Engineer: The target is an excinuclease ABC C subunit domain-containing protein from Cyanophyceae, or possibly one domain of it: MWSIYMIRCGDNSLYTGISNNVAKRFEVHQLAGAKASKYTKTRHPLQLVFTAEIGDRSAALSAEYRLKKISKSNKELLIIGKKSLARLGII

The starting design is an 86-residue minibinder: SEAEKRRAQQAVSLMVNRATIRLLRIKAERGLKSFIKNAALRRLNEARNSITRLIAAGRPRAVERGIRELRVLIADLRRELREAPQ

How does it sit?

Analyst: It uses two helices. On helix 1, Asn17, Thr20, Ile21 and Leu24 cover a patch around target Phe26 and Leu48, while Arg25 forms a salt bridge with target Glu27. On helix 2, Ser34, Lys37, Asn38, Leu41, Asn45 and Arg48 follow the target strand from Gln47 to Glu53, and Arg42 rests against target Ile80. All structures and outcomes here are computed, with a predicted interface score deciding each comparison in place of an assay.

Engineer: What happens in the first round, with I21L+L41M?

Analyst: The design ranks lower than the start. Binder Leu21 adds a contact with target Ala23, and Met41 adds target Val49. However, binder Thr20 loses target Phe26, and Leu24 loses target Val22 and Leu48. That lost packing may outweigh the gains, which include hydrogen bonds from binder Lys37 to target Thr51.

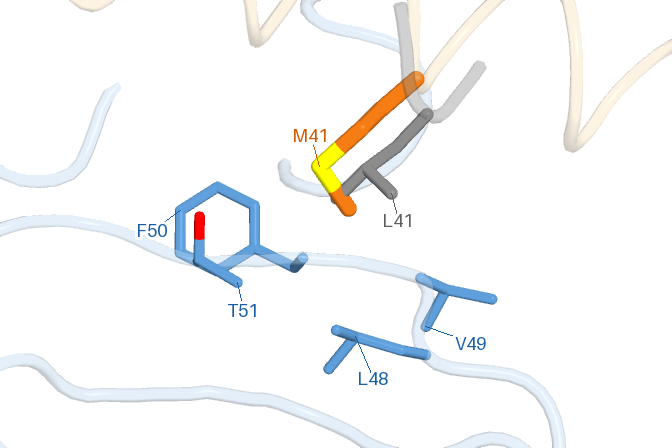
L41M is shown with the old side chain in gray, the new one in orange, and target Leu48, Val49, Phe50 and Thr51 in blue. Only one of the repeated predictions is pictured each time, with dashes for its possible hydrogen bonds; some don't hold up in repeat predictions, and the text doesn't count them.

Engineer: What about K27Q+L41I?

Analyst: The ranking is essentially unchanged, so the start remains the current lead. Binder Gln27 gains a hydrogen bond to target Glu53. Ile41 keeps target Leu48 but trades Phe50 for Val49, and binder Ser34 leaves target Ala52. Position 41 seems to tolerate another branched hydrophobic residue, though the new bond could be masking a cost.

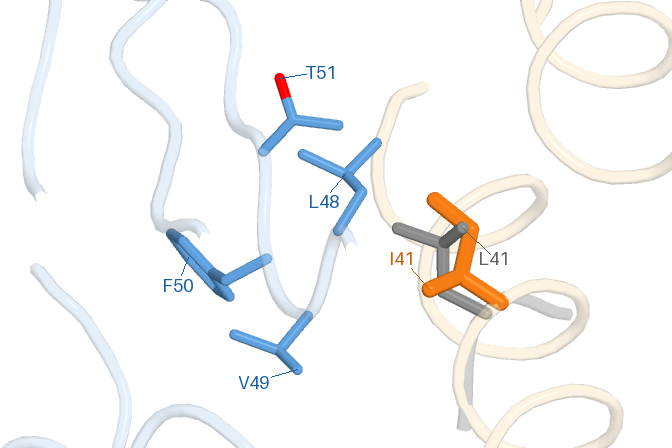
L41I is shown beside target Leu48, Val49, Phe50 and Thr51.

Engineer: And K27Y+N45D?

Analyst: Predicted affinity decreases. Binder Tyr27, like the lysine, finds no lasting partner. Binder Asn45 hydrogen-bonds to target Gln47 and the Leu48 backbone, whereas Asp45 forms a salt bridge with target Arg8 and touches Val49. Aspartate lacks the amide's hydrogen bond donor, which may matter along this strand. Binder Ser34 also loses its hold on target Ala52 and Glu53.

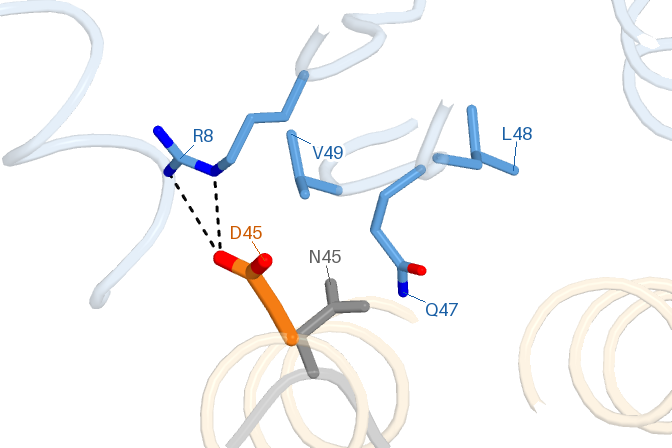
N45D appears with target Arg8, Gln47, Leu48 and Val49.

Engineer: How does I21T fare?

Analyst: It is inferior by the score. Binder Ile21 lies against target Phe26 and Glu27, but threonine retains only Glu27. The smaller, more polar side chain probably covers the aromatic ring poorly. Binder Ser34 again slips off target Ala52.

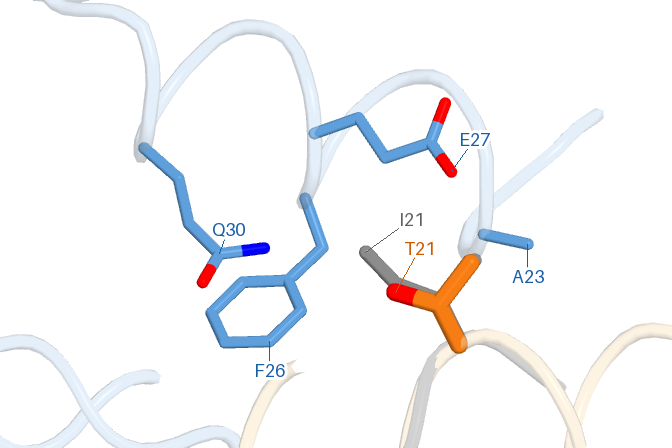
I21T is drawn with target Ala23, Phe26, Glu27 and Gln30.

Engineer: The next round is S13E+R42S. What does it do?

Analyst: The modelled interface deteriorates. Binder Glu13 settles against target Pro45, which serine only grazes, but Ser42 gives up arginine's contact with target Ile80. Binder Asn17 also loses its bond to the target Leu46 backbone, and Leu41 loses target Phe50. Arginine's long carbon stem may supply useful packing, although the two mutations cannot be separated here.

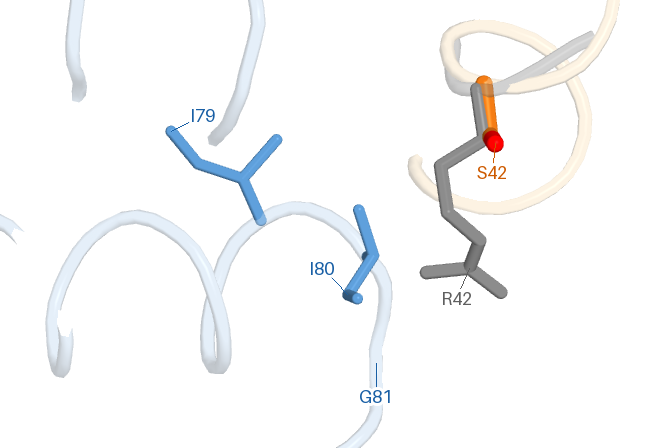
R42S is shown with target Ile79, Ile80 and Gly81.

Engineer: What comes of L24M+L41Q?

Analyst: It ranks far lower. Binder Leu24 touches target Val22, Ala23 and Leu48, while methionine keeps only Val22. Binder Gln41 replaces packing against target Leu48 and Phe50 with a hydrogen bond to the Leu48 backbone, and binder Asn17 shifts from target Gln30 to Gln47. Both helices give up hydrophobic contact, which the new polar bonds apparently cannot replace.

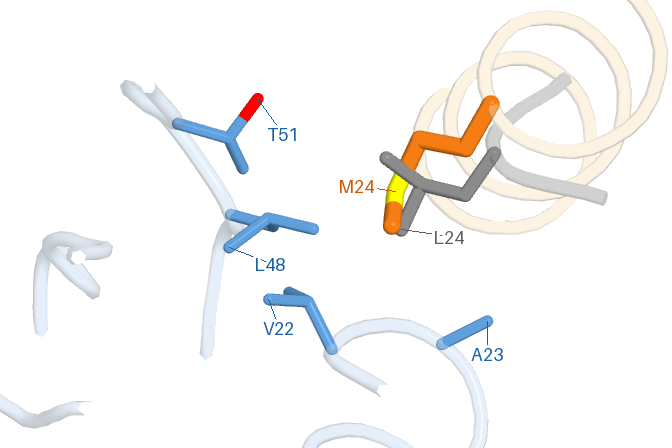
L24M appears beside target Val22, Ala23, Leu48 and Thr51.

Engineer: And L32R+R42E?

Analyst: Predicted affinity decreases sharply. In the binder's loop, Arg32 loses leucine's faint contact with target Glu53. Binder Glu42 only brushes target Ile79 and Ile80, and binder Ser34 and Lys37 lose contacts along the strand. This fits a packing role for Arg42, but the loop mutation could also unsettle the start of helix 2.

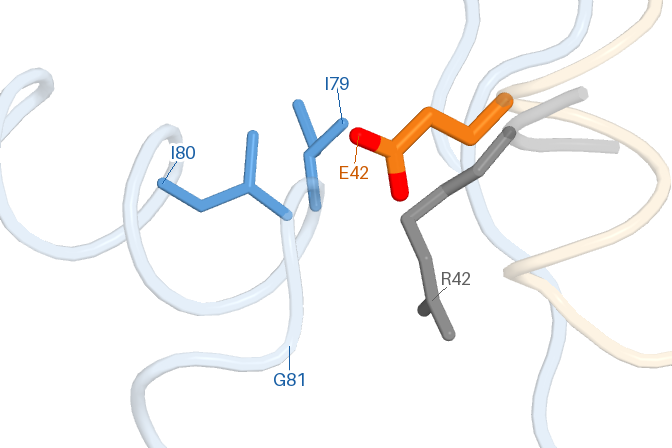
R42E is drawn with target Ile79, Ile80 and Gly81.

Engineer: What does I21R+N45F give?

Analyst: A design far inferior by the score. The prediction cannot place it reliably, so its contacts are unknown. Plausibly, it is costly to put a charge beside target Phe26 while removing the amide that bonds to target Gln47 and Leu48.

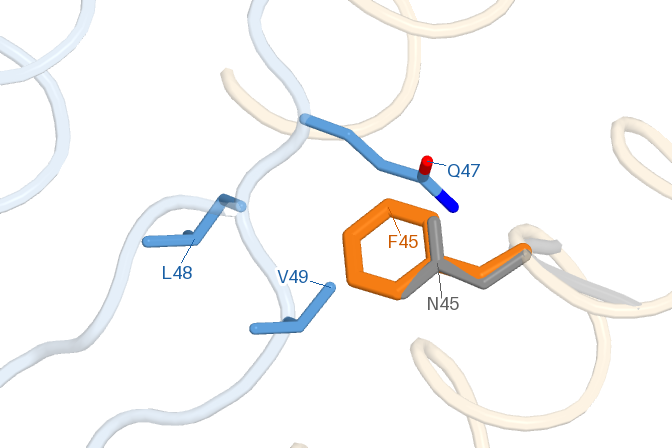
N45F is overlaid on the earlier design's pose, with target Gln47, Leu48 and Val49.

Engineer: How about I21H+N45M, at the same positions?

Analyst: The modelled interface deteriorates greatly. Binder His21 loses target Phe26 and only skims Ala23 and Glu27. Binder Met45 exchanges asparagine's hydrogen bonds for packing against target Val49 and Ile79, and the salt bridge from binder Arg25 disappears. Extra hydrophobic contact seems not to compensate for these losses.

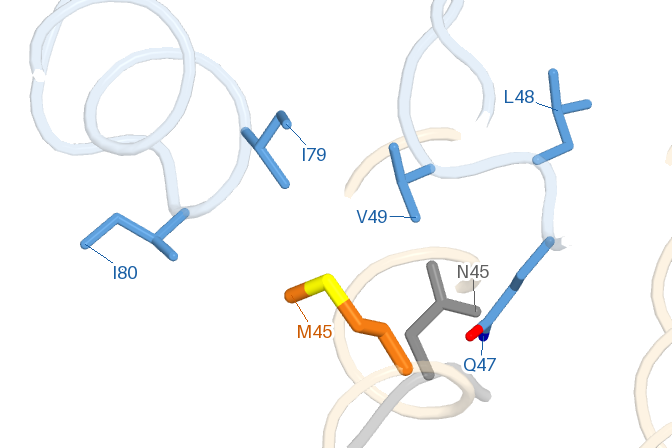
N45M is shown with target Gln47, Leu48, Val49, Ile79 and Ile80.

Engineer: Where does I21L+L24F land?

Analyst: It ranks lower than the current lead. Binder Phe24 keeps leucine's partners and adds target Thr51, but Leu21 moves from target Phe26 and Glu27 to Ala23. Binder Thr20 loses target Phe26 too, and Arg25 loses its salt bridge. The altered shapes may displace helix 1.

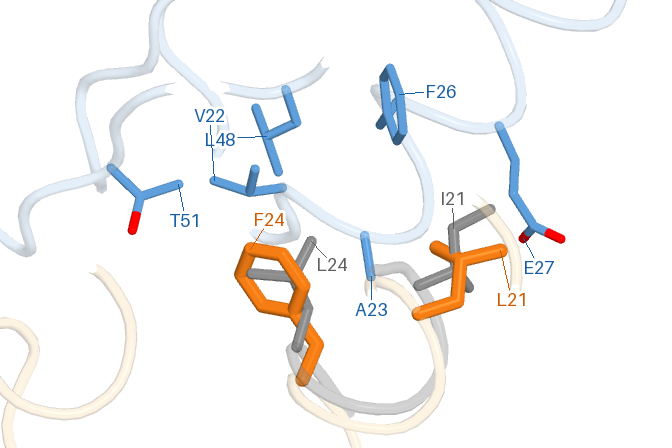
L24F and I21L appear with target Val22, Ala23, Phe26, Edge residue Glu27, Leu48 and Thr51.

Engineer: What is the effect of N17D?

Analyst: Predicted affinity decreases. Binder Asp17 still hydrogen-bonds to target Gln30, but loses the bond to the target Leu46 backbone and the packing against Phe26 and Gln30. Binder Ile21 and Leu41 also lose their aromatic partners. Since aspartate and asparagine are similar in size, the likely cause is the added charge or the missing donor for a backbone carbonyl.

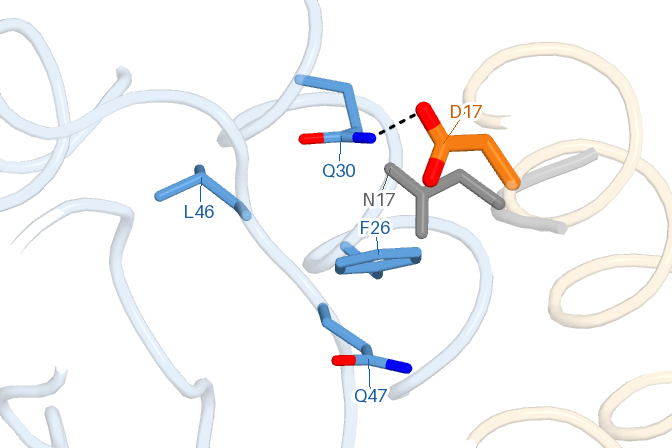
N17D is drawn with target Phe26, Gln30, Leu46 and Gln47.

Engineer: And the round with L24F+L41S?

Analyst: That design ranks far lower, leaving the start as the current lead. No dependable binding arrangement emerges. Both original leucines touch target Leu48, so enlarging one while making the other small and polar may break up their shared packing.

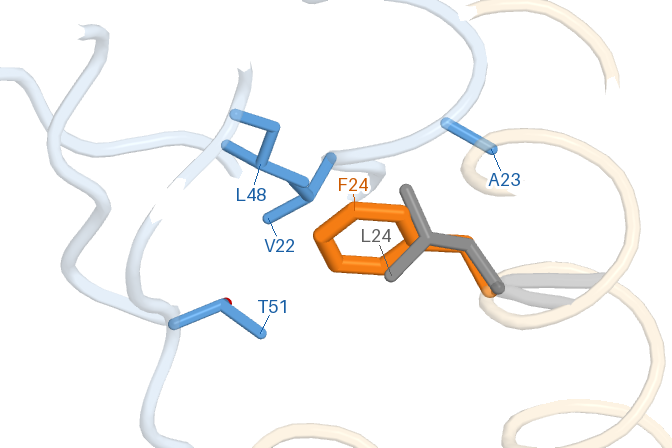
L24F is superimposed on the earlier design's pose, with target Val22, Ala23, Leu48 and Thr51.

Engineer: What happens with E46S+L54D?

Analyst: The design is superior by the score and becomes the current lead. Neither of these helix 2 positions makes lasting contact with the target, before or after, so the contacts do not explain the gain.

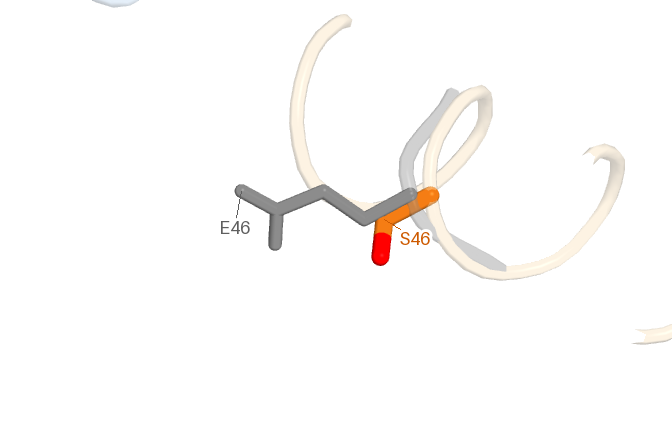
E46S is shown with no target residue close enough to draw.

Engineer: What about adding Q10L+F35S?

Analyst: It ranks higher, and both mutations carry forward. Neither position engages the target in either form. Binder Lys37 gains a hydrogen bond to the target Thr51 backbone, while binder Asn38 loses its own bond there and its contact with target Phe50. Binder Leu41 also leaves target Leu48. These shifts offer no clear reason for the result.

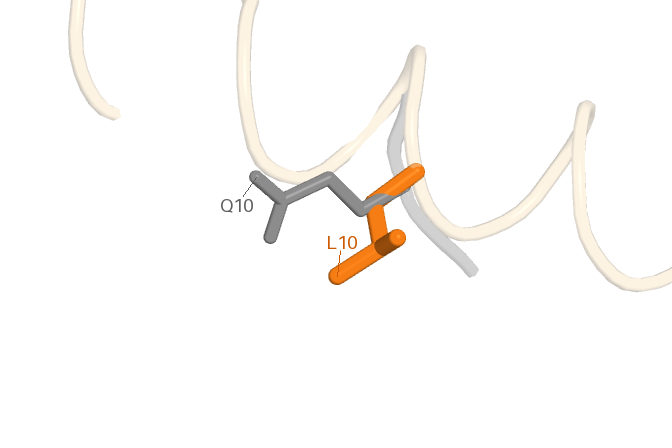
Q10L appears with no target residue near enough to include.

Engineer: How does T20L+R25E compare?

Analyst: Predicted affinity decreases steeply, and the current lead stands. Binder Leu20 touches target Leu48, just as threonine does. Binder Glu25, however, replaces the salt bridge to target Glu27 with two neighbouring negative charges. Repulsion is the likeliest explanation, though the leucine may contribute.

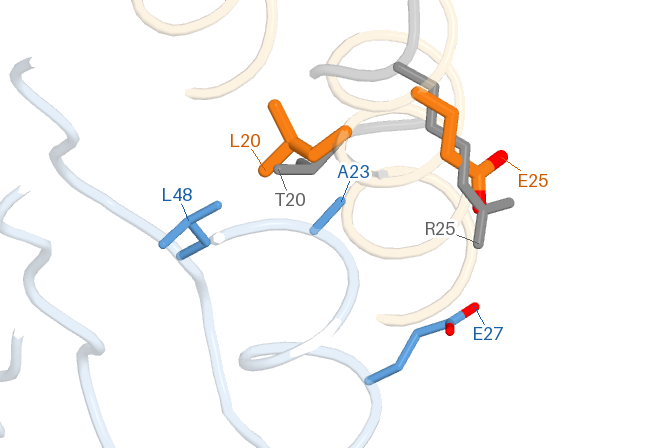
R25E and T20L are drawn with target Ala23, Glu27 and Leu48.

Engineer: And K37M?

Analyst: The modelled interface improves, making this the current lead. Binder Lys37 hydrogen-bonds to the side chain and backbone of target Thr51, whereas methionine packs against that residue. Binder Asn38 regains target Phe50 and the Thr51 backbone, and binder Ser34 bonds to the target Glu53 backbone. Methionine may suit threonine's methyl group while leaving the backbone free for Asn38.

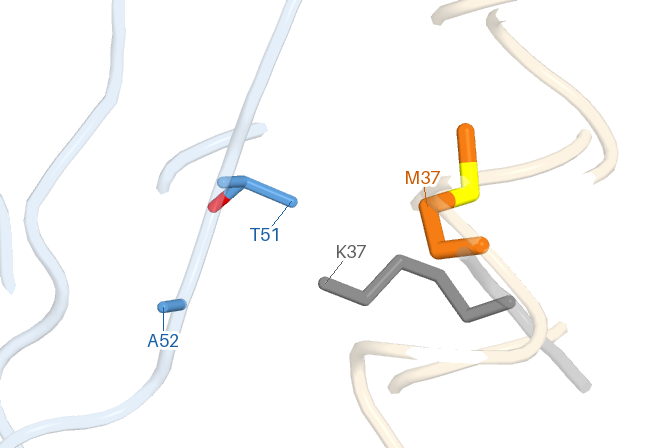
K37M is shown beside target Thr51 and Ala52.

Engineer: Which design is best overall?

Analyst: The one carrying Q10L+F35S+K37M+E46S+L54D, which ranks far higher than the start: SEAEKRRAQLAVSLMVNRATIRLLRIKAERGLKSSIMNAALRRLNSARNSITRDIAAGRPRAVERGIRELRVLIADLRRELREAPQ

Its interface is confidently predicted. It keeps most of the starting contacts and includes a salt bridge from binder Lys27 to target Glu53.

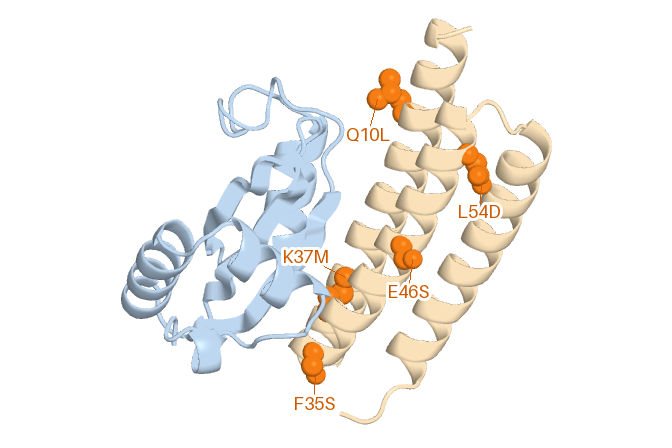
The final complex shows the target in pale blue and the binder in pale orange, with side chains that differ from the start as orange spheres.

Engineer: What does this target want from a binder?

Analyst: The predictions favor a hydrophobic centre, with binder Ile21 on target Phe26, Leu24 on target Val22, Ala23 and Leu48, and Leu41 on target Leu48 and Phe50. Isoleucine may also serve at 41. Around that centre, they favor neutral hydrogen bonding to the target backbone through binder Asn17, Ser34, Asn38 and Asn45. They also favor a positive residue at binder position 25 facing target Glu27, methionine at 37 against target Thr51, and arginine's reach at 42 toward target Ile80.

They disfavor polar replacements in the centre, acidic residues at binder positions 17, 25, 42 and 45, and large hydrophobic residues at 45. Only I21T, N17D and K37M appear alone, so the other preferences are inferred from paired mutations or retained contacts. The predictions also favor E46S+L54D and Q10L+F35S, which suggests that positions off the contact surface deserve attention too.